# Fitting a minibinder to a mixed surface on a phospholipase D-like protein

A surface that mixes oily and charged side chains makes conflicting demands. A binder has to cover the nonpolar parts without stranding a charge away from water, and meet acids and bases that sit close together. This site, on a phospholipase D-like domain-containing protein from Brevibacterium, poses that problem to an 87-residue minibinder.

Target sequence: MRLITDPAAWIERAFADPDEDVILASPHVVHAFSQRIAEAAAGSARTWAVVTTIDPVAVVRGSLSIDGLQLLLDADLQLQHVDRLRTHCLFVGRRALLGSANLGRADERAVYLDGEEAAAENLASPMELAVELTEDELAEAWAQISRRRSVVVDAQDLDWLRAQVREA

Starting binder: GLKMLKFKGEISAATLKDLEKYVKKNRKRAKGRKDLKIDFKEIEPSKDEDGNKSYVVYADIEIDEKDAEKQLFLLQAPKATVRIKEV

In silico complex, binder last:
């Protein structure tokens, strides 16, 4: 089935047996998702990479976490910058999911306003849909991303980013 | 059967430490895999385009045809110049 009504479950199944190379392409890399990726990568002998846009505005808005990016570097994941990335695609071996990048929010526990666990209404109404790409669509999506100029990101680039955010 | 494409790699870095780290990481990534094979030669002293001291390693690389573009992308590194040519 190509329409995915529970992207978080799809990704958790893909991460549960990490015997494939994994590439996340997303402009949004929040801290919680960075932690999830680093944990899954630690159990894998495969290559894990993140392609994002290093953008101080995204950091200020909270959609890109510098501490999350640092965690990925510390865990030996490859981190790359591509200008103006606007798509969310997760490649797992020969499978790919389009539209899945905000998993940190989809995985949050609900908390009651008075401190008790708030569960009901938000859990009953999933707001996220994704598409599992066919092999031809996967190949085309990757070709589009890989034609863009990319720069491998290191700790000095994250230091630059921290400085830019202080000035913004 | 896998169809394997063959490549020659030339990887250089400004310091021996950075190049040794590249080799160690990529040996680990390729270990035990049928879809990615890398045979790094010995690291040699070299010079960069400006005449500054550098280090180089050559590699024979085999990659599953179905993954070649992704693996070539993943062979890049921040502190190394990676040149890979199909044979």
């Amino acid at each position: 089935m190509r329409l995915i009504t529970d992207p978080a479950a799809w990704i958790e199944r893909a991460f549960a047996d990490p015997d494939e190379d994994v590439i996340l392409a997303s402009p949004h890399v929040v801290h919680a998702f960075s932690q999830r990726i680093a944990e899954a990568a630690a159990g894998s002998a495969r290559t894990w990479a993140v392609v994002t846009t290093i953008d101080p505005v995204a950091v200020v808005r909270g959609s890109l976490s510098i501490d999350g990016l640092q965690l990925l570097l510390d865990a030996d994941l490859q981190l790359q910058h591509v200008d103006r990335l606007r798509t969310h695609c997760l490649f797992v071996g020969r499978r790919a999911l389009l539209g899945s990048a905000n998993l940190g929010r989809a995985d949050e526990r609900a908390v009651y306003l008075d401190g008790e666990e708030a569960a009901a209404e938000n859990l009953a109404s999933p707001m996220e849909l994704a598409v599992e790409l066919t092999e031809d669509e996967l190949a085309e999506a990757w070709a589009q991303i890989s034609r863009r100029r990319s720069v491998v990101v290191d700790a000095q680039d994250l230091d630059w980013l921290r400085a830019q955010v202080r000035e913004a | 059967g896998l169809k394997m494409l063959k490549f020659k790699g030339e990887i250089s870095a400004a310091t021996l430490k950075d190049l040794e780290k590249y080799v160690k990481k990529n040996r680990k990534r390729a270990k035990g895999r049928k879809d990615l094979k890398i045979d790094f030669k010995e690291i040699e002293p070299s010079k960069d385009e400006d005449g500054n001291k550098s280090y180089v390693v050559y590699a024979d690389i085999e990659i599953d045809e179905k993954d070649a573009e992704k693996q070539l992308f993943l062979l890049q590194a921040p502190k190394a110049t990676v040149r890979i040519k199909e044979v």

All structures and binding effects here come from computation, and none has been measured. Each mutant is compared with the parent, the best design up to that point.

## Helix 2 and its surroundings

The first mutant combines R29W, A77P and P78V. Binder Arg29 hydrogen-bonds to target Thr47, Ala77 grazes target Val152, and Pro78 rests against Val152 and Asp154. The modelled interaction gets weaker. Tryptophan reaches Thr47 without the hydrogen bond, valine keeps only Val152, and the salt bridge from binder Asp67 to target Arg94 disappears. These polar losses may explain the drop.

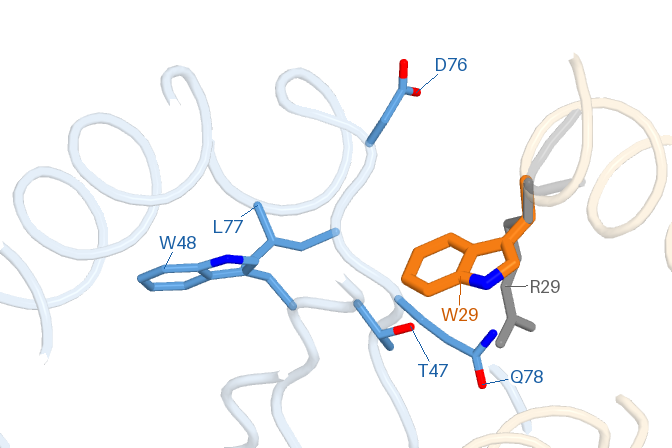
R29W near target Thr47, Asp76 and Gln78, with the old binder laid onto the new pose, the old side chain gray, the new one orange and target residues blue. These views use one predicted model apiece and draw its polar contacts as dashes; some don't hold up in repeat predictions, and the text doesn't count them.

Next come F73N, L74R and A77V. Binder Phe73 lies against the target's Val51, Gln80 and Trp142, Leu74 against its Ile23 and Thr47, and Ala77 beside its Val152. Predicted binding is sharply reduced, and no reliable pose emerges. Putting polar groups in place of neighbouring hydrophobic ones probably removes much of the reward for burying this surface.

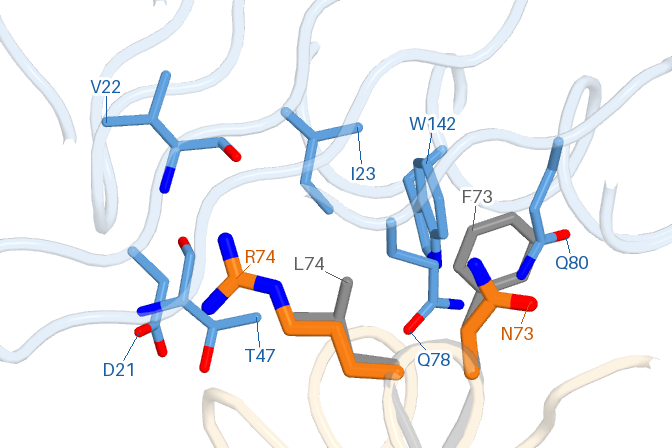
F73N and L74R laid onto the parent's pose, near target Ile23, Thr47, Gln80 and Trp142.

D64V, K70T and L74Q alter binder Asp64, which pairs with target Arg94, Lys70, which lies across target Ile23 and Trp142, and Leu74 again. This mutant ranks far lower and cannot be placed with confidence. A salt bridge and nonpolar cover are at stake together, so the cause stays open.

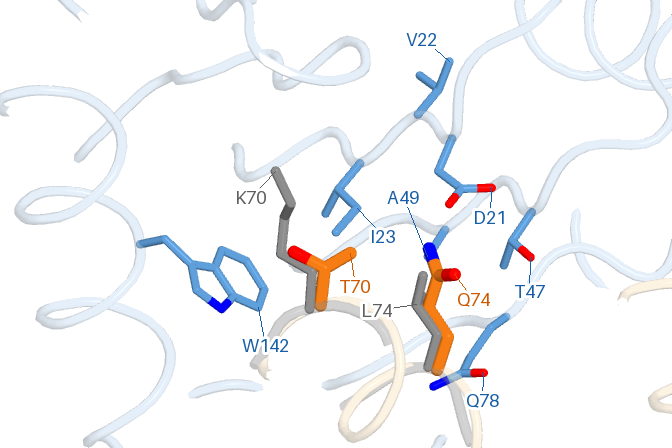
L74Q and K70T laid onto the parent's pose, near target Ile23, Thr47 and Trp142.

R29W, D67N and L74E replace the binder residues touching target Thr47, Arg94 and Ile23. The modelled interaction gets much weaker, with the binder's position uncertain. Glutamate beside Ile23 and near the target's acidic Asp21 is a plausible liability, though it is not tested alone.

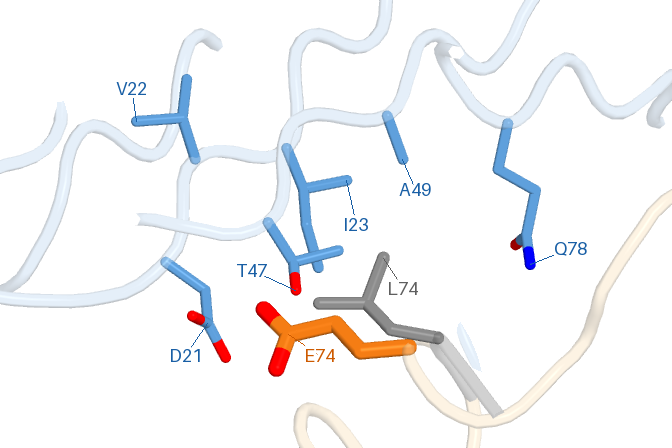
L74E with target Asp21, Ile23, Thr47 and Ala49.

## The charged loops and the helix between them

K66A, Q76K and K79R act on either side of helix 2. Binder Lys66 sits against the similarly charged target Arg94, Gln76 skims target Gln78, Gln80 and Val152, and Lys79 hardly reaches target Asp154. Predicted binding is improved, and this mutant becomes the parent. Lys76 hydrogen-bonds to target Ser150, while Arg79 forms a salt bridge with Asp154 and a hydrogen bond with target Gln156. Alanine removes the like-charge pairing. Any of these could contribute.

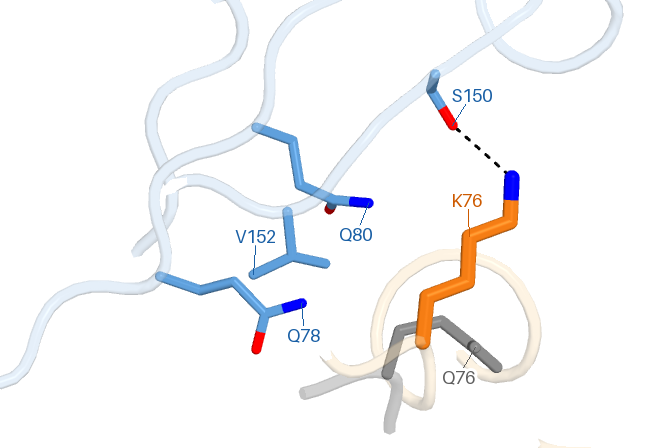
Q76K with target Gln78, Gln80, Ser150 and Val152.

D35Q, F73I and A77P follow. Binder Asp35 and Ala77 only brush target Arg46 and Val152, whereas Phe73 now nestles among the target's Val51, Gln80, Val82, Trp142, Ser146 and Ser150. The mutant falls far down the ranking and lacks a dependable pose. Isoleucine is hydrophobic but may not fill the space of a flat ring, and proline could also distort the loop.

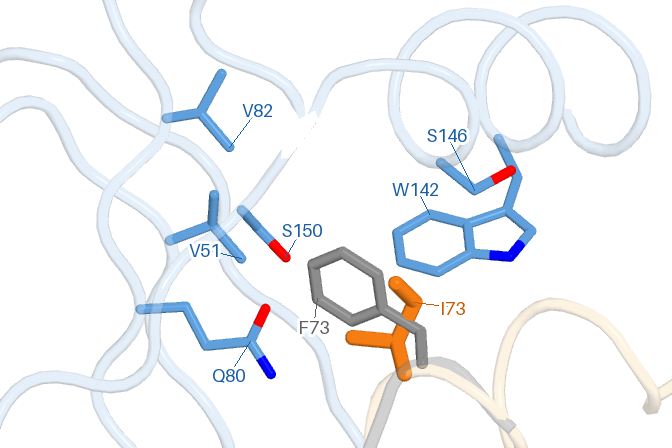
F73I among target Val51, Gln80, Val82, Trp142, Ser146 and Ser150.

D35E alone lengthens the binder acid that brushes target Arg46. It ranks lower. Glutamate does form a salt bridge with Arg46, while target Asp76 trades binder Lys28 for Lys25. The contacts do not explain the loss, but they show that a new ion pair need not help.

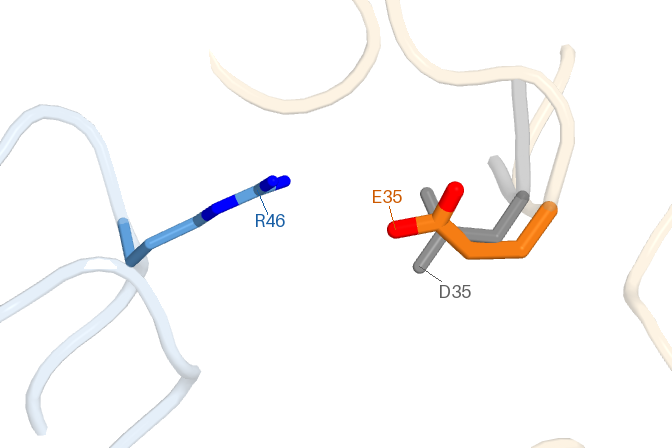
D35E beside target Arg46.

D67Q, K70S and K76N remove charges from the binder. Asp67 is in slight contact with target Arg94, Lys70 covers target Ile23 and Trp142, and Lys76 bonds to target Ser150. Predicted binding is essentially unchanged, and the parent stays. The Ile23 and Ser150 contacts go, but Gln67 settles against target Gly93 and Arg94, and binder Glu69 reaches Trp142. Gains may offset losses.

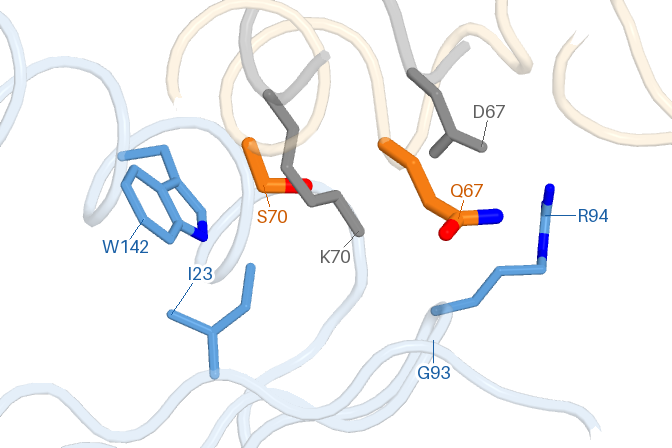
K70S and D67Q with target Ile23, Gly93, Arg94 and Trp142.

L74A, K76A and R79V shorten binder Leu74, whose backbone bonds to target Gln78, Lys76, the partner of target Ser150, and Arg79, which holds target Asp154 and Gln156. The modelled interaction weakens greatly, leaving no trustworthy pose. Alanine and valine cannot supply those polar side-chain bonds, and the smaller residue at 74 may leave a gap.

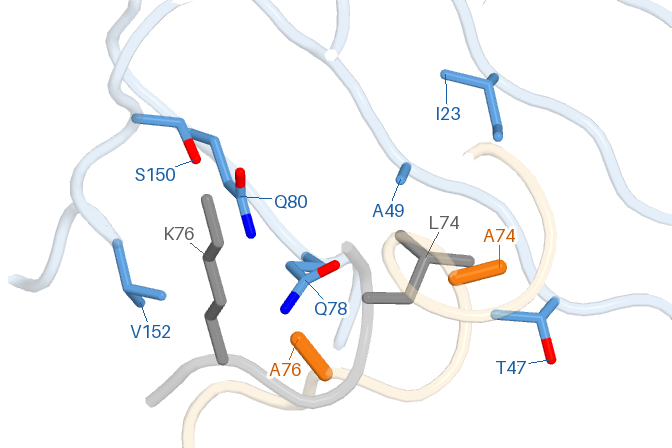
L74A and K76A with target Ile23, Thr47, Gln78 and Ser150.

## The loop over target Val152

P78A changes only the binder proline lying against target Val152 and Asp154. The mutant ranks higher and takes over as parent. Alanine keeps the same partners, and binder Phe73 actually loses a backbone hydrogen bond to target Gln80. Contacts offer no explanation, though removing proline's ring may let the loop settle more comfortably.

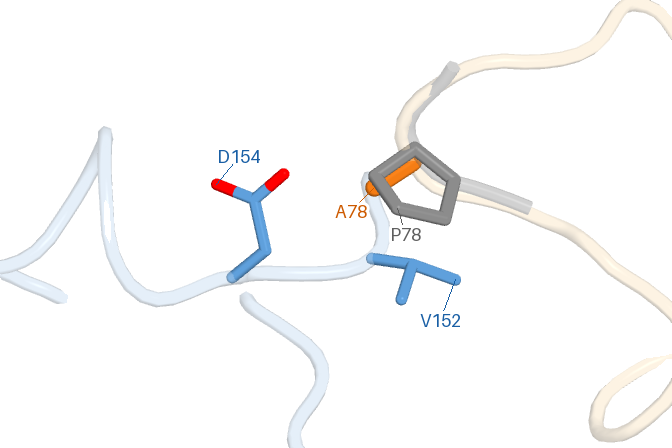
P78A with target Val152 and Asp154.

F7Y, F40L and A77G come together. Binder Phe7 and Phe40 are strand residues with no lasting target contact, and Ala77 grazes target Val152. The modelled interaction gets stronger, so all three are carried forward. The new residues are just as detached from the target, although binder Lys25 now leans on target Gln78. The benefit is probably indirect, through the fold or the loop's shape.

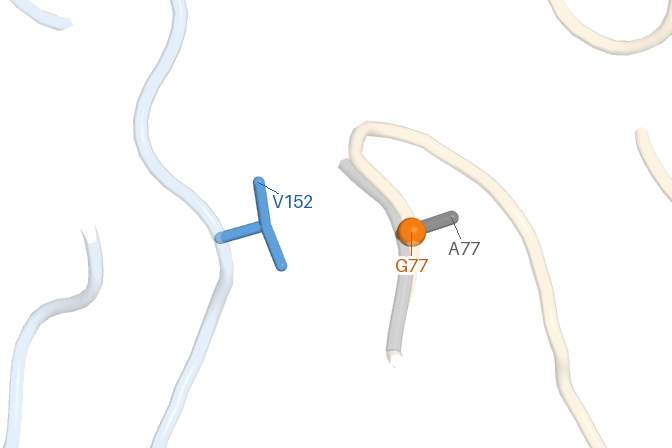
A77G beside target Val152.

## The polar rim

The next mutant carries R33E, E69V and G77M. Binder Arg33 pairs with target Asp21, bonds to Thr47 and lies close to the positive Arg46. Binder Glu69 touches target Trp142 and Ala143 and bonds to Ser146, while Gly77 skirts Val152. Predicted binding drops steeply. Glu33 gains a salt bridge to Arg46 but faces Asp21, exchanging one repulsion for another. Val69 retains only Trp142, and Met77 adds no contact. The damage may be shared.

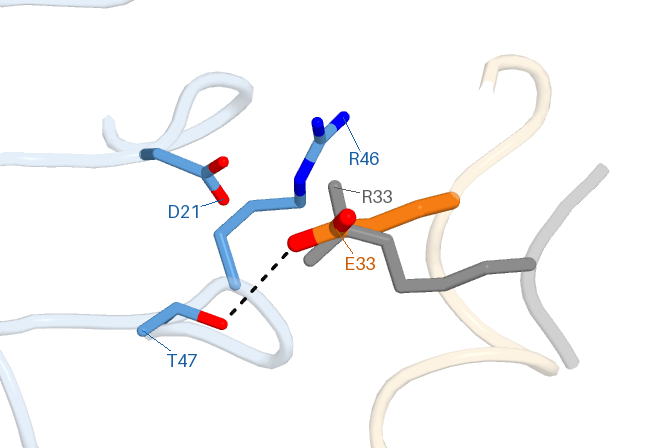
R33E with target Asp21, Arg46 and Thr47.

R33Q, K70R and L74F revisit binder Arg33, along with Lys70, which covers target Ile23 and Trp142 and bonds to the Gly93 backbone, and Leu74, backbone-bonded to target Gln78. The result ranks much lower. Phe74 touches a broad patch, including target Ile23 and Ala49, but Gln33 loses the Asp21 salt bridge and Arg70 leaves Trp142. The larger ring may nudge the helix out of place.

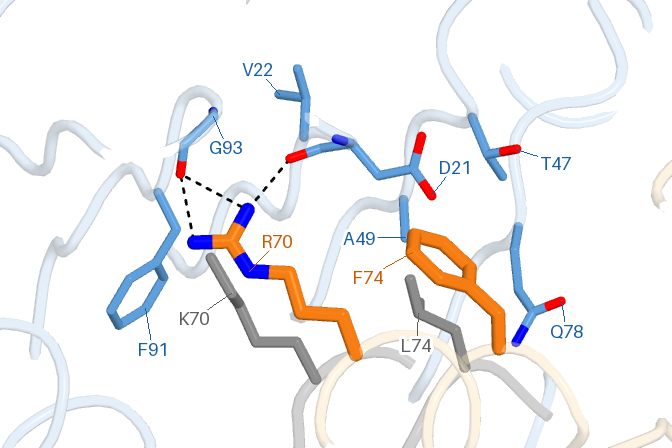
L74F and K70R with target Asp21, Thr47, Ala49, Gln78 and Gly93.

A66K restores the binder's original lysine where alanine rests against target Arg94. The ranking hardly moves, and the parent keeps Ala66. Lysine touches Arg94 too, while binder Glu69 loses target Trp142 and Ser146. The earlier three-mutation gain therefore probably owes more to positions 76 and 79.

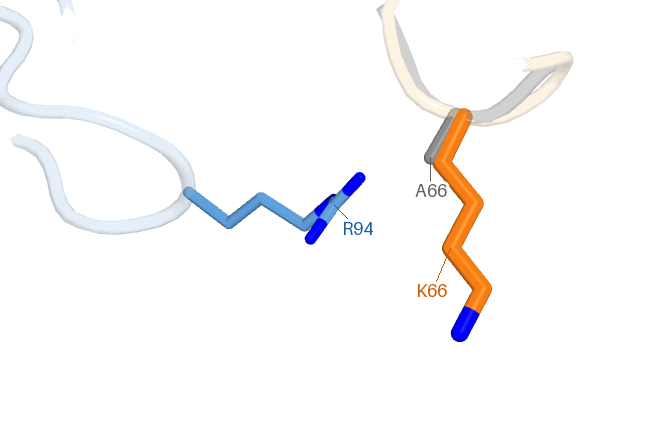
A66K beside target Arg94.

In R29Y, D67E and R79K, the outgoing binder residues are Arg29, now bonded to target Gln78, Asp67, at the edge of target Arg94, and Arg79, engaged with target Asp154, Gln156 and Asp157. Predicted binding is greatly reduced. Tyr29 touches target Thr47 instead of Gln78, and Glu67 pairs with Arg94 but approaches target Asp21. Lys79 keeps only Asp154, perhaps because its single amino group cannot span what arginine's broad guanidinium does.

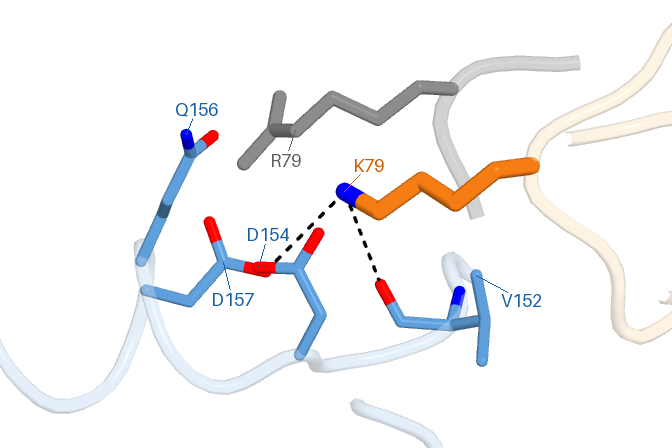
R79K with target Val152, Asp154, Gln156 and Asp157.

## The loop beside the target's acidic patch

G77A returns a methyl group to the binder glycine that skirts target Val152. The modelled interaction gets weaker. Alanine makes the same faint contact, but binder Lys25 and Arg79 fit less closely against target Gln78 and Gln156, respectively. This isolates glycine as helpful, probably because it permits a backbone turn that other residues resist.

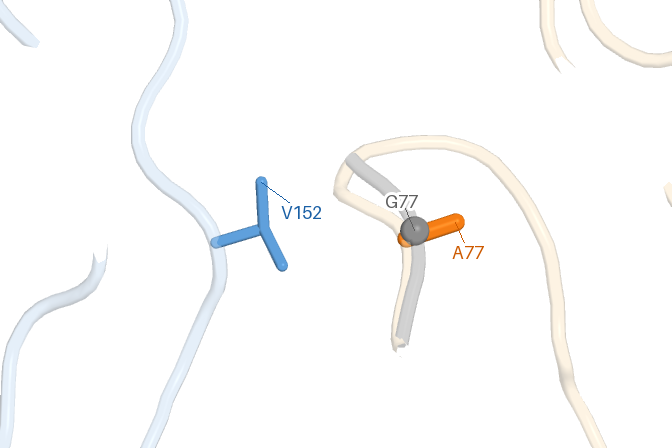
G77A beside target Val152.

R79A removes the binder side chain that engages target Asp154, Gln156 and Asp157. This mutant ranks lower. Alanine makes no sustained contact, and binder Glu69 also slips from target Trp142 and Ala143. Arginine's charge and reach appear to help secure this end of the interface.

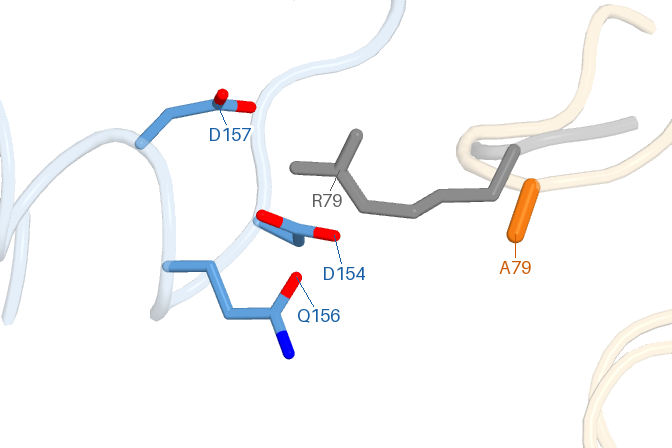
R79A with target Asp154, Gln156 and Asp157.

R29K, K70E and A78G change binder Arg29, bonded to target Gln78, Lys70, spanning target Ile23, Trp142 and Gly93, and Ala78, against target Val152 and Asp154. Predicted binding falls a long way. Lys29 keeps its bond, and Glu70 gains a salt bridge to target Arg94 while losing the Gly93 bond. Gly78 scarcely reaches Val152. Lost packing and a floppy pair of glycines may outweigh the new ion pair.

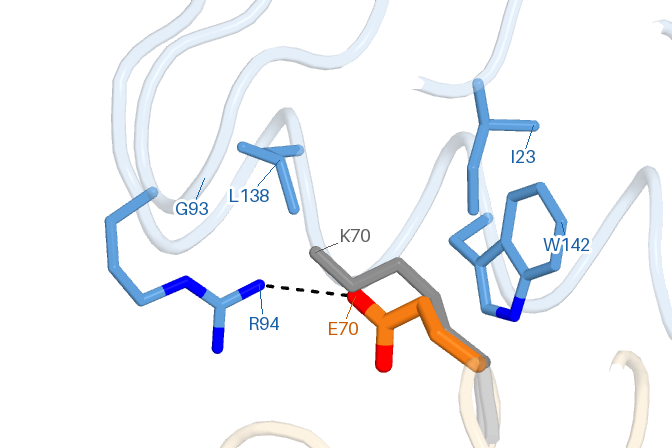
K70E with target Ile23, Gly93, Arg94, Leu138 and Trp142.

## What this target wants

The best design carries F7Y, F40L, K66A, Q76K, A77G, P78A and K79R. It ranks far above the start, with a confidently predicted interface.

Final binder: GLKMLKYKGEISAATLKDLEKYVKKNRKRAKGRKDLKIDLKEIEPSKDEDGNKSYVVYADIEIDEADAEKQLFLLKGARATVRIKEV

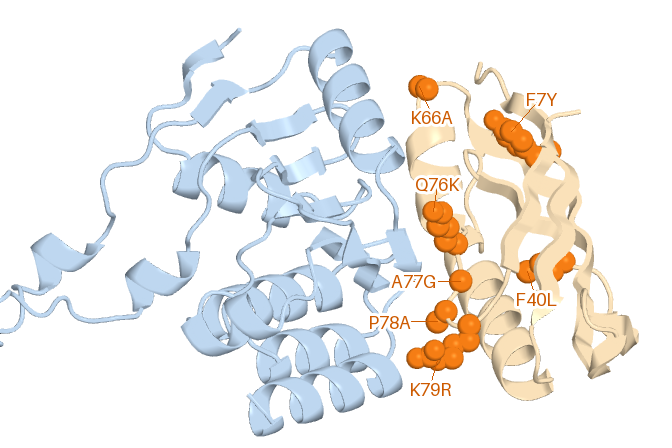
The final complex, with the target pale blue, the binder pale orange and side chains that differ from the start as orange spheres.

The predictions favor keeping helix 2 as the centre of the interface, with the aromatic Phe73 against target Val51, Val82 and Trp142, and the medium-sized hydrophobic Leu74 beside it. Every mutant that changes either ranks far lower, although each carries other mutations too. Binder Glu69 and Lys70 add cover for Trp142, but serine at 70 is tolerated in one combination.

The clearest preferences lie in the following loop: glycine at binder position 77 for backbone freedom, alanine at 78 against target Val152, and arginine at 79 for target Asp154, Gln156 and Asp157. Lys76 offers a hydrogen bond to target Ser150 but seems replaceable.

At the rim, the favored design keeps binder Arg29 bonded to target Gln78, Arg33 paired with Asp21, and Asp64 paired with Arg94, while position 66 accepts alanine or lysine. The predictions argue against polar replacements at 73 and 74, side chains at 77, and shortening Arg79. They also warn against chasing salt bridges, since mutants that gain one at binder position 33, 35, 67 or 70 all rank lower.